Interviewer: The target is 5-carboxymethyl-2-hydroxymuconate Delta-isomerase from Rhodobacterales: MPHLSFEFSNGLSQLANLPGLAETMRTTLVATGKCPIGGIRVRGFEADIDAIGDGAGGYHFLDMILRLGQGRDEATREAIADTLYSAVEDALRPQMGDTPFILSLEVQEIETRFSRKGWSTIHAAIRERTDNDEETRSRAASGSASRS

The starting minibinder is: MARKLTWNERRYRRYRSHAKIYEAFLKREGPKHPDYQAVLEHLQTSWQWMAHYRARIAAGAPDEDLQ

Computed backbone of the complex, before any changes:
Amino acid sequence: MPHLSFEFSNGLSQLANLPGLAETMRTTLVATGKCPIGGIRVRGFEADIDAIGDGAGGYHFLDMILRLGQGRDEATREAIADTLYSAVEDALRPQMGDTPFILSLEVQEIETRFSRKGWSTIHAAIRERTDNDEETRSRAASGSASRS
Amino acid sequence: MARKLTWNERRYRRYRSHAKIYEAFLKREGPKHPDYQAVLEHLQTSWQWMAHYRARIAAGAPDEDLQ
């Protein structure tokens, strides 16, 4: 169920590794132990048009919205928010240097009665891939060259 | 907290808290988890920032927000 969407200023992709950042976001959510892995979806959107602060130019932003299903208490949601925000800051700050920047995160809850997810087979696909990866690793560990 | 923390102290404590989360994951899931290496890198990054802010605290360095 966790949806992490991030919107970012025009041109940020020229300054920072945003695909790597999305992977950081995904693995941070996994690491919390509070997000079902088969429901984690991270997606980024570049602003085609932006206007920031006083309009002087040279500013950037990245805004995150994390949507979670209901059932987690406030302390859990706060811990997820703090962990995710810091992981993203840690990944971005070295790449941004002295560029003036705004990083933000909001956590929202999805009302269960207005959510539908009946077609959800990613968990099964992850389980199948995990089984295949274990088989491949076993073959490599036995000294045989991989055939796949 | 009973007293006001400096910026460097707040940053140090934040990374320490996140390191505990990553350590717990690595212990719970073990090295066969497909994200083990990525979370280990998160932990290593947290340790590097902890060391950075610990050094700044020891040096009495000013807050970073002023750039």

Designer: All structures and binding effects here are computed predictions, not measurements.

Interviewer: Briefly, what does lysine in place of the binder's Gln48 do to predicted binding?

Designer: It improves it, making this the reference. Neither side chain, on helix 2, steadily contacts the target. Elsewhere, binder His42 gains a hydrogen bond to target Thr28 while some packing is lost, so the cause is unclear.

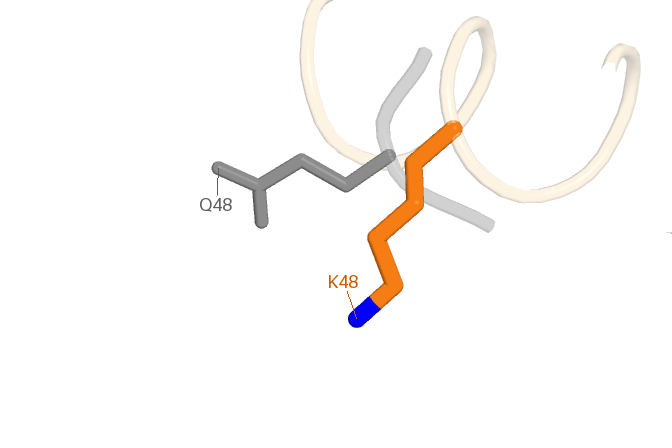
Lysine in place of Gln48, with old side chains gray, new ones orange and target residues blue, though none is close enough to draw here. Here and below, any dashes link polar atoms that lie close in one sampled model; some don't hold up in repeat predictions, and the text doesn't count them.

Interviewer: With glutamate in place of Lys20, is the variant predicted to bind more tightly than the reference?

Designer: No, about as tightly, so lysine stays. This helix 1 position has no steady target contact with either charge.

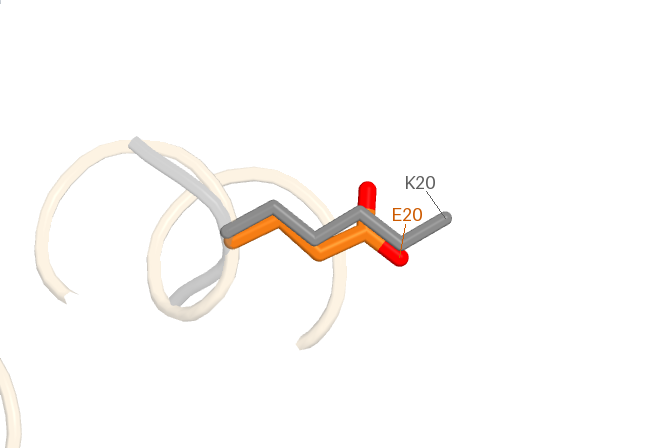
Glutamate in place of Lys20, with no target residue nearby.

Interviewer: Is predicted binding worse with phenylalanine in place of Tyr15?

Designer: Yes, far worse, with no reliable placement on the target. This helix 1 tyrosine packs against and hydrogen-bonds to target Asp90. Phenylalanine lacks only the hydroxyl, suggesting that bond matters.

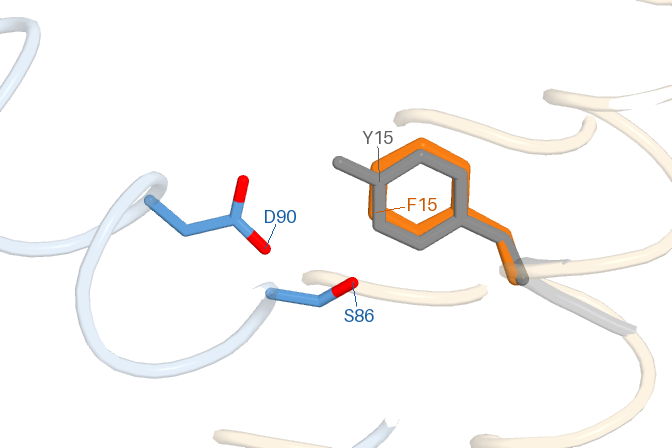
Phenylalanine in place of Tyr15, overlaid on the earlier pose beside target Ser86 and Asp90.

Interviewer: What is expected from glutamate in place of both Phe25 and Asp35?

Designer: Much weaker binding, and no dependable pose. Phe25, on helix 1, covers target Val30 and Ala31, while loop residue Asp35 forms a salt bridge with target Arg26. A charge probably suits that nonpolar patch poorly, but either change could be responsible.

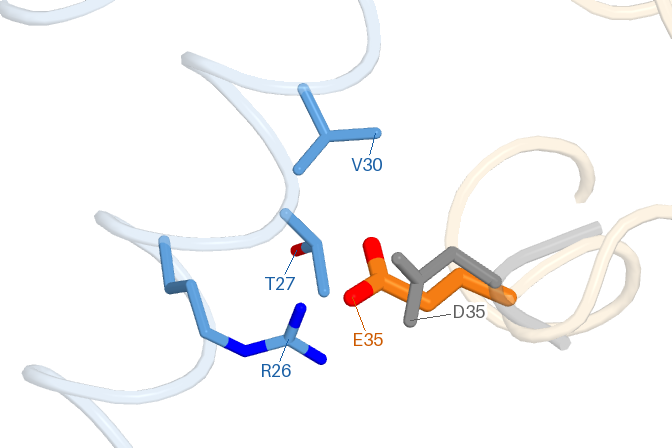
Glutamate in place of Asp35, overlaid on the earlier pose beside target Arg26, Thr27 and Val30.

Interviewer: Does leucine in place of Phe25 give tighter modelled binding?

Designer: No, far weaker, and the pose becomes uncertain. Leucine is hydrophobic too, so target Val30 and Ala31 seem to need the ring's broad surface.

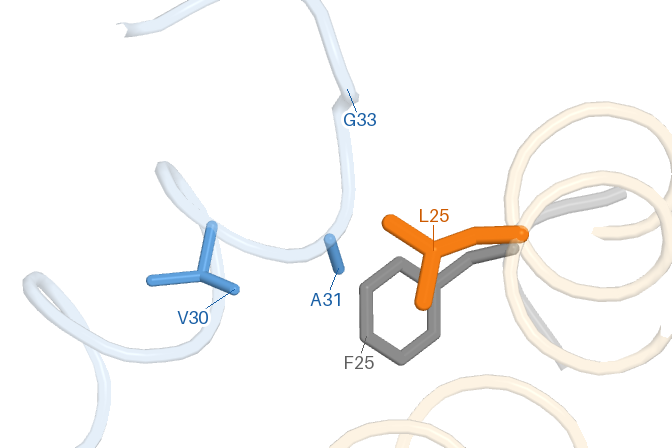
Leucine in place of Phe25, near target Val30, Ala31 and Gly33.

Interviewer: Is the variant with glutamine in place of Trp49 predicted to bind worse?

Designer: No, far better, and it becomes the reference. Both residues hydrogen-bond from helix 2 to target Asp90, but glutamine also packs against it. Helix 1 gains contacts with target Asp82, Thr83 and Ser86, so the slimmer side chain may let the binder settle closer.

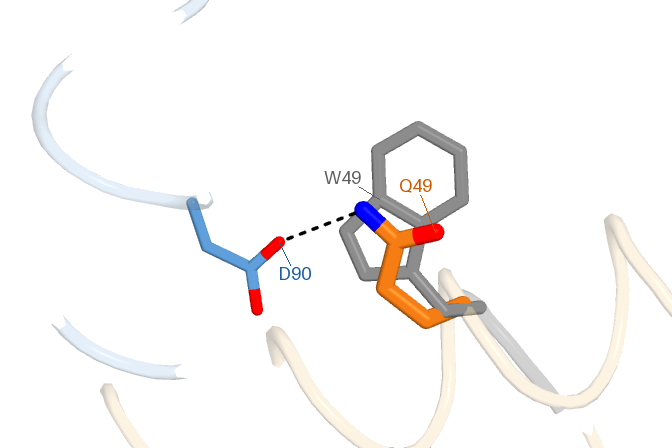
Glutamine in place of Trp49, beside target Asp90.

Interviewer: Asparagine in place of Asp65: what happens to computed binding?

Designer: Essentially nothing, so aspartate stays. Neither holds a target contact from this loop near the binder's end, though binder Gln49 loses its packing on target Asp90.

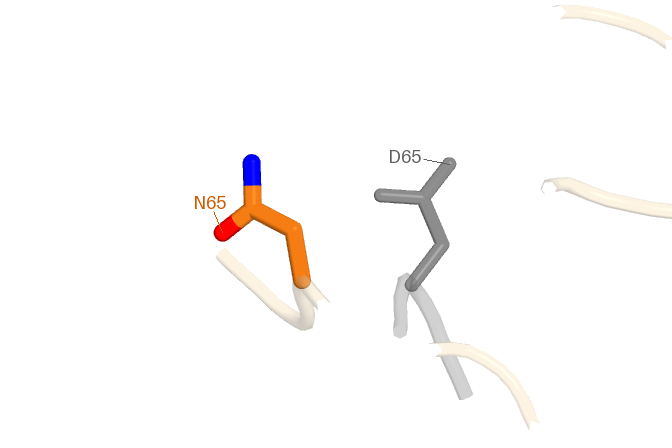
Asparagine in place of Asp65, with the old binder overlaid on the new pose and no target residue nearby.

Interviewer: Do phenylalanine in place of Lys32 and alanine in place of Val39 tighten predicted binding?

Designer: No, they weaken it. Phenylalanine, in the loop, packs against target Arg137, which lysine only grazes. But alanine, on helix 2, loses valine's contact with target Ala31, and binder His42 stops packing on target Thr24 and Thr27. Those losses may outweigh the gain.

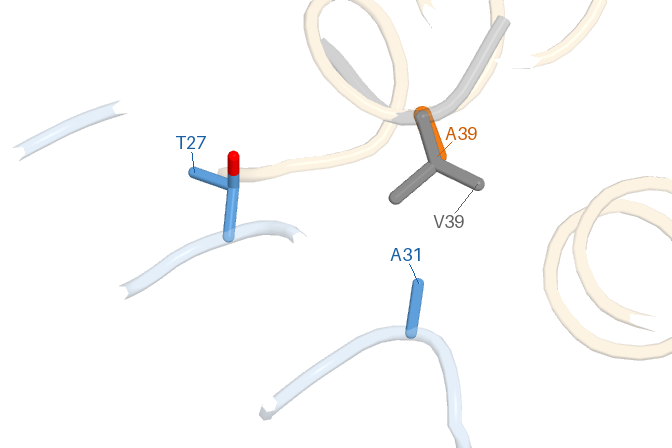
Alanine in place of Val39, near target Thr27 and Ala31.

Interviewer: Is modelled binding worse with asparagine in place of Ser17 and methionine in place of His18?

Designer: No, it's better, and both helix 1 changes enter the reference. Asparagine brushes target Ala79, where serine has no steady contact. Methionine gives up histidine's hydrogen bonds to target Asp82, Thr83 and Ser86 but still packs on the latter pair, and binder Arg14 now hydrogen-bonds to Ser86. Flexible packing may suffice here, though neither change can be credited alone.

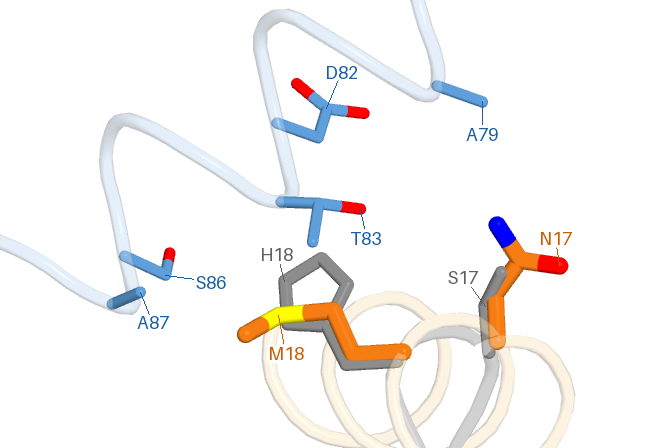
Asparagine in place of Ser17 and methionine in place of His18, near target Ala79, Asp82, Thr83 and Ser86.

Interviewer: What is the predicted effect of aspartate in place of Lys32 with phenylalanine in place of Val39?

Designer: Binding is badly impaired, with no trustworthy pose. Aspartate should remove lysine's like-charge clash with target Arg137, so I suspect the ring is too bulky for valine's spot against target Ala31. The pairing leaves that unproven.

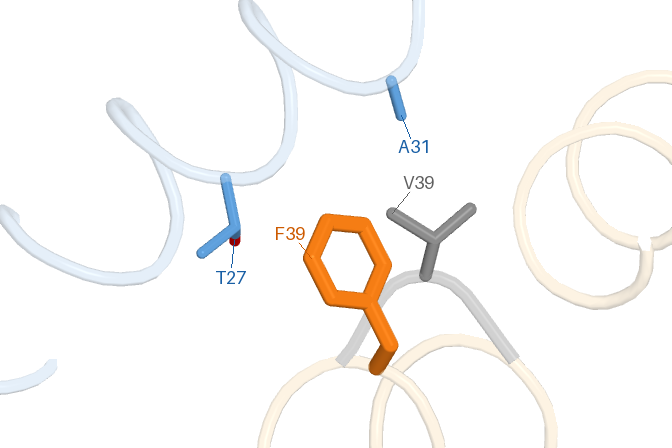
Phenylalanine in place of Val39, near target Thr27 and Ala31.

Interviewer: Should lysine in place of Tyr15 plus alanine in place of Phe25 bind more tightly?

Designer: No, far less tightly in the prediction. Lysine forms a salt bridge with target Asp90, but tyrosine's packing goes, as does binder Gln49's hydrogen bond there. Alanine still touches target Ala31 but loses Val30. Both changes may contribute.

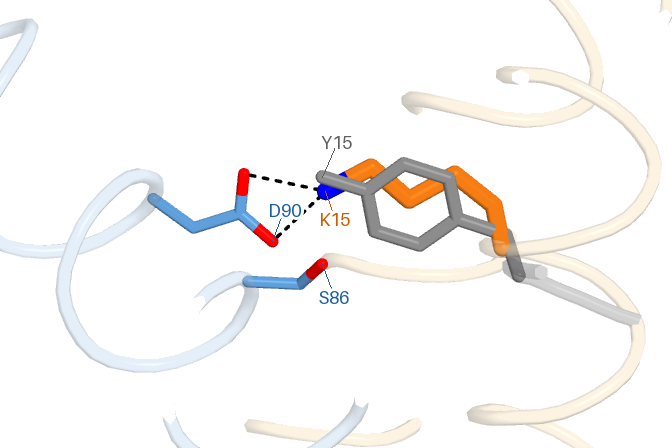
Lysine in place of Tyr15, near target Ser86 and Asp90.

Interviewer: Is threonine in place of Val39 worse for computed binding?

Designer: Yes, worse. Although similar in size, it scarcely meets target Ala31, and binder His42 again loses its packing on target Thr24 and Thr27. This spot appears to favor valine's size and nonpolar character together.

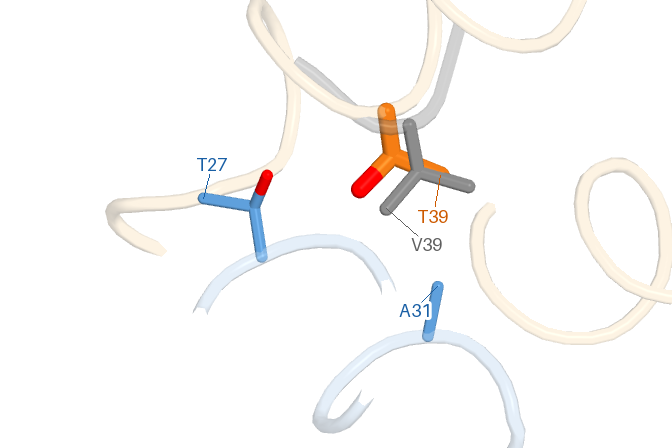
Threonine in place of Val39, near target Thr27 and Ala31.

Interviewer: In brief, how does arginine in place of Tyr15 affect predicted binding?

Designer: Hardly at all, so tyrosine stays. Arginine forms salt bridges with target Glu89 and Asp90. These plausibly offset the loss of tyrosine's packing and of hydrogen bonds from binder Arg14 and Gln49.

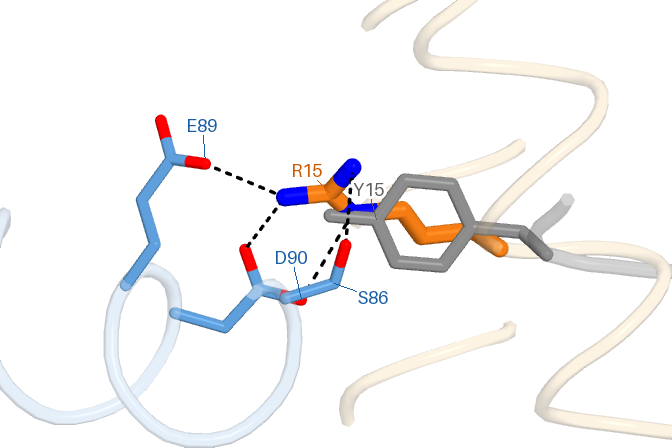
Arginine in place of Tyr15, near target Ser86, Glu89 and Asp90.

Interviewer: Does asparagine in place of Tyr15 bind more tightly in the model?

Designer: No, much less tightly. It hardly reaches target Asp90, and binder Gln49 loses its hydrogen bond there. Position 15 seems to need length as well as a hydrogen-bond donor.

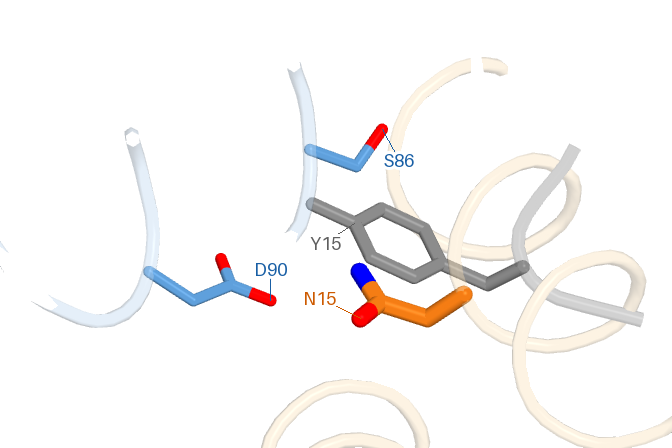
Asparagine in place of Tyr15, near target Ser86 and Asp90.

Interviewer: Is expected binding worse with glutamate in place of Ile21 and glutamine in place of His42?

Designer: Yes, far worse, with no convincing pose. Ile21, on helix 1, skims target Ala31, Thr32, Ala79 and Thr83. His42, on helix 2, packs on target Thr24 and Thr27 and hydrogen-bonds to the latter. Burying a charge or losing the ring could each explain it.

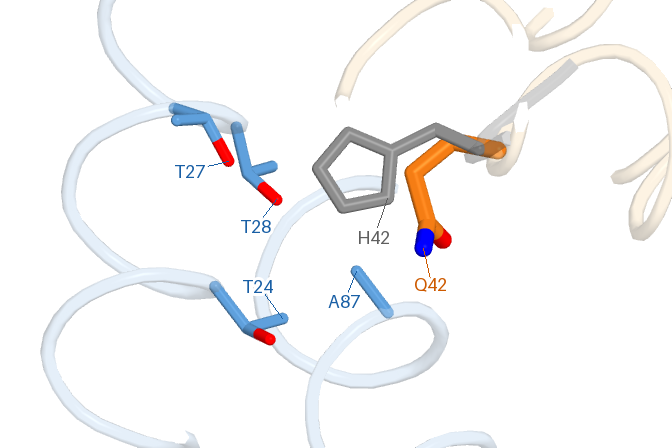
Glutamine in place of His42, overlaid on the earlier pose beside target Thr24, Thr27 and Thr28.

Interviewer: And tyrosine in place of His52: what is the binding prediction?

Designer: No real effect, so histidine remains. Neither ring steadily engages the target from this part of helix 2.

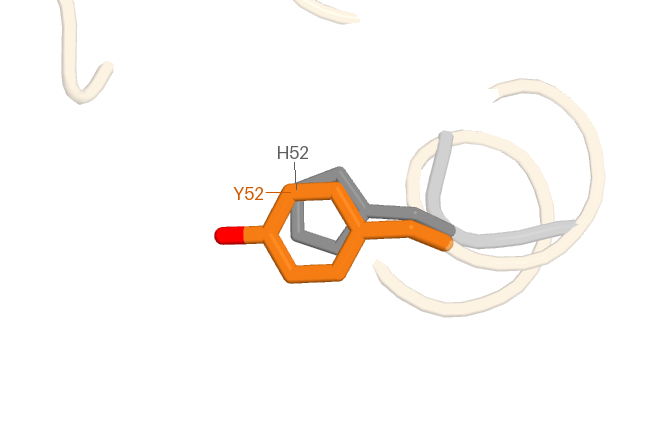
Tyrosine in place of His52, with no target residue nearby.

Interviewer: Is glutamate in place of Lys32 predicted to tighten binding?

Designer: No, it's about as tight, and lysine stays. A like-charge encounter with target Arg137 becomes packing and a salt bridge. Perhaps water screens this loop contact enough that it adds little.

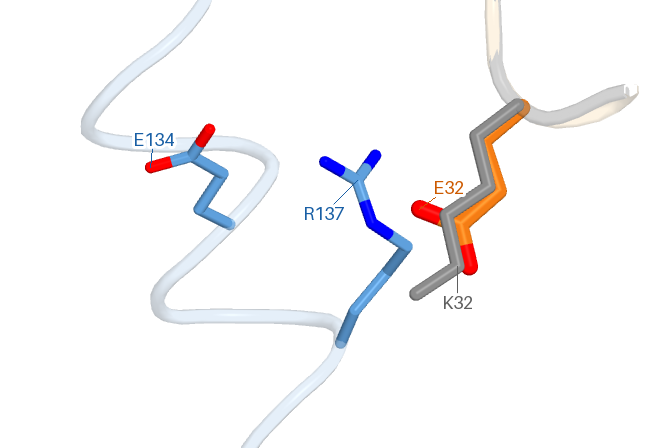
Glutamate in place of Lys32, near target Glu134 and Arg137.

Interviewer: Do glutamate in place of Arg14 and phenylalanine in place of Tyr22 worsen modelled binding?

Designer: Yes, they do. On helix 1, phenylalanine keeps tyrosine's packing on target Ala31 and Thr83. Glutamate, however, loses arginine's hydrogen bond to target Ser86 and turns a salt bridge with target Asp82 into repulsion. That is the likelier cause, though it isn't isolated.

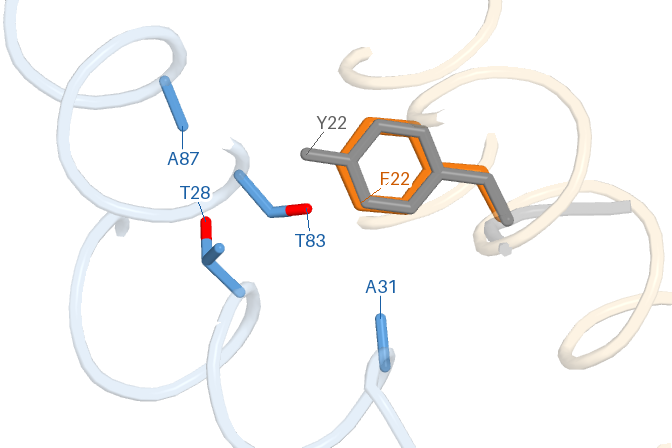
Phenylalanine in place of Tyr22, near target Thr28, Ala31, Thr83 and Ala87.

Interviewer: Which design comes out best?

Designer: The one carrying Asn17, Met18, Lys48 and Gln49, predicted to bind far better than the start, with a confidently modelled interface: MARKLTWNERRYRRYRNMAKIYEAFLKREGPKHPDYQAVLEHLQTSWKQMAHYRARIAAGAPDEDLQ

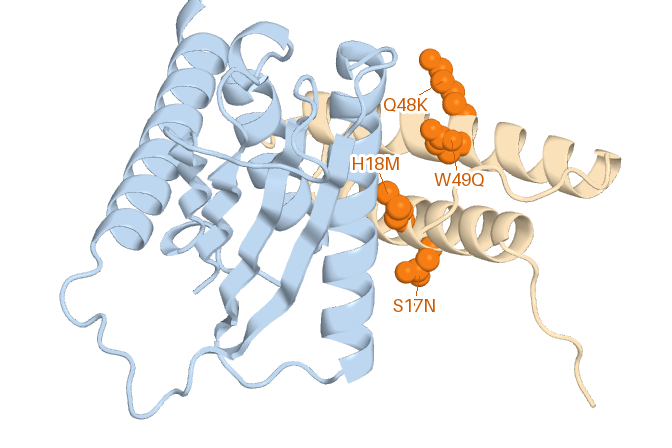
The final complex, with the target pale blue, the binder pale orange and the changed side chains as orange spheres.

Interviewer: What does this target want from a binder?

Designer: Along its acidic helix, the predictions favor long polar or positive side chains: binder Arg14 at target Asp82, Arg11 at Glu89, and Gln49 and Tyr15 at Asp90, with arginine a comparable choice at 15. Binder Met18 packs between them on target Thr83 and Ser86.

Around target Val30 and Ala31, they favor close nonpolar packing from binder Phe25, Val39 and the ring of Tyr22. Nearby, the best design keeps His42 against target Thr24 and Thr27, and Asp35 paired with target Arg26.

They disfavor tryptophan at binder position 49, a short or nonpolar residue at 15, a smaller one at 25, a polar or resized one at 39, and probably negative charge facing target Asp82. The swaps at binder positions 20, 52 and 65, and charge reversal at 32, make little predicted difference.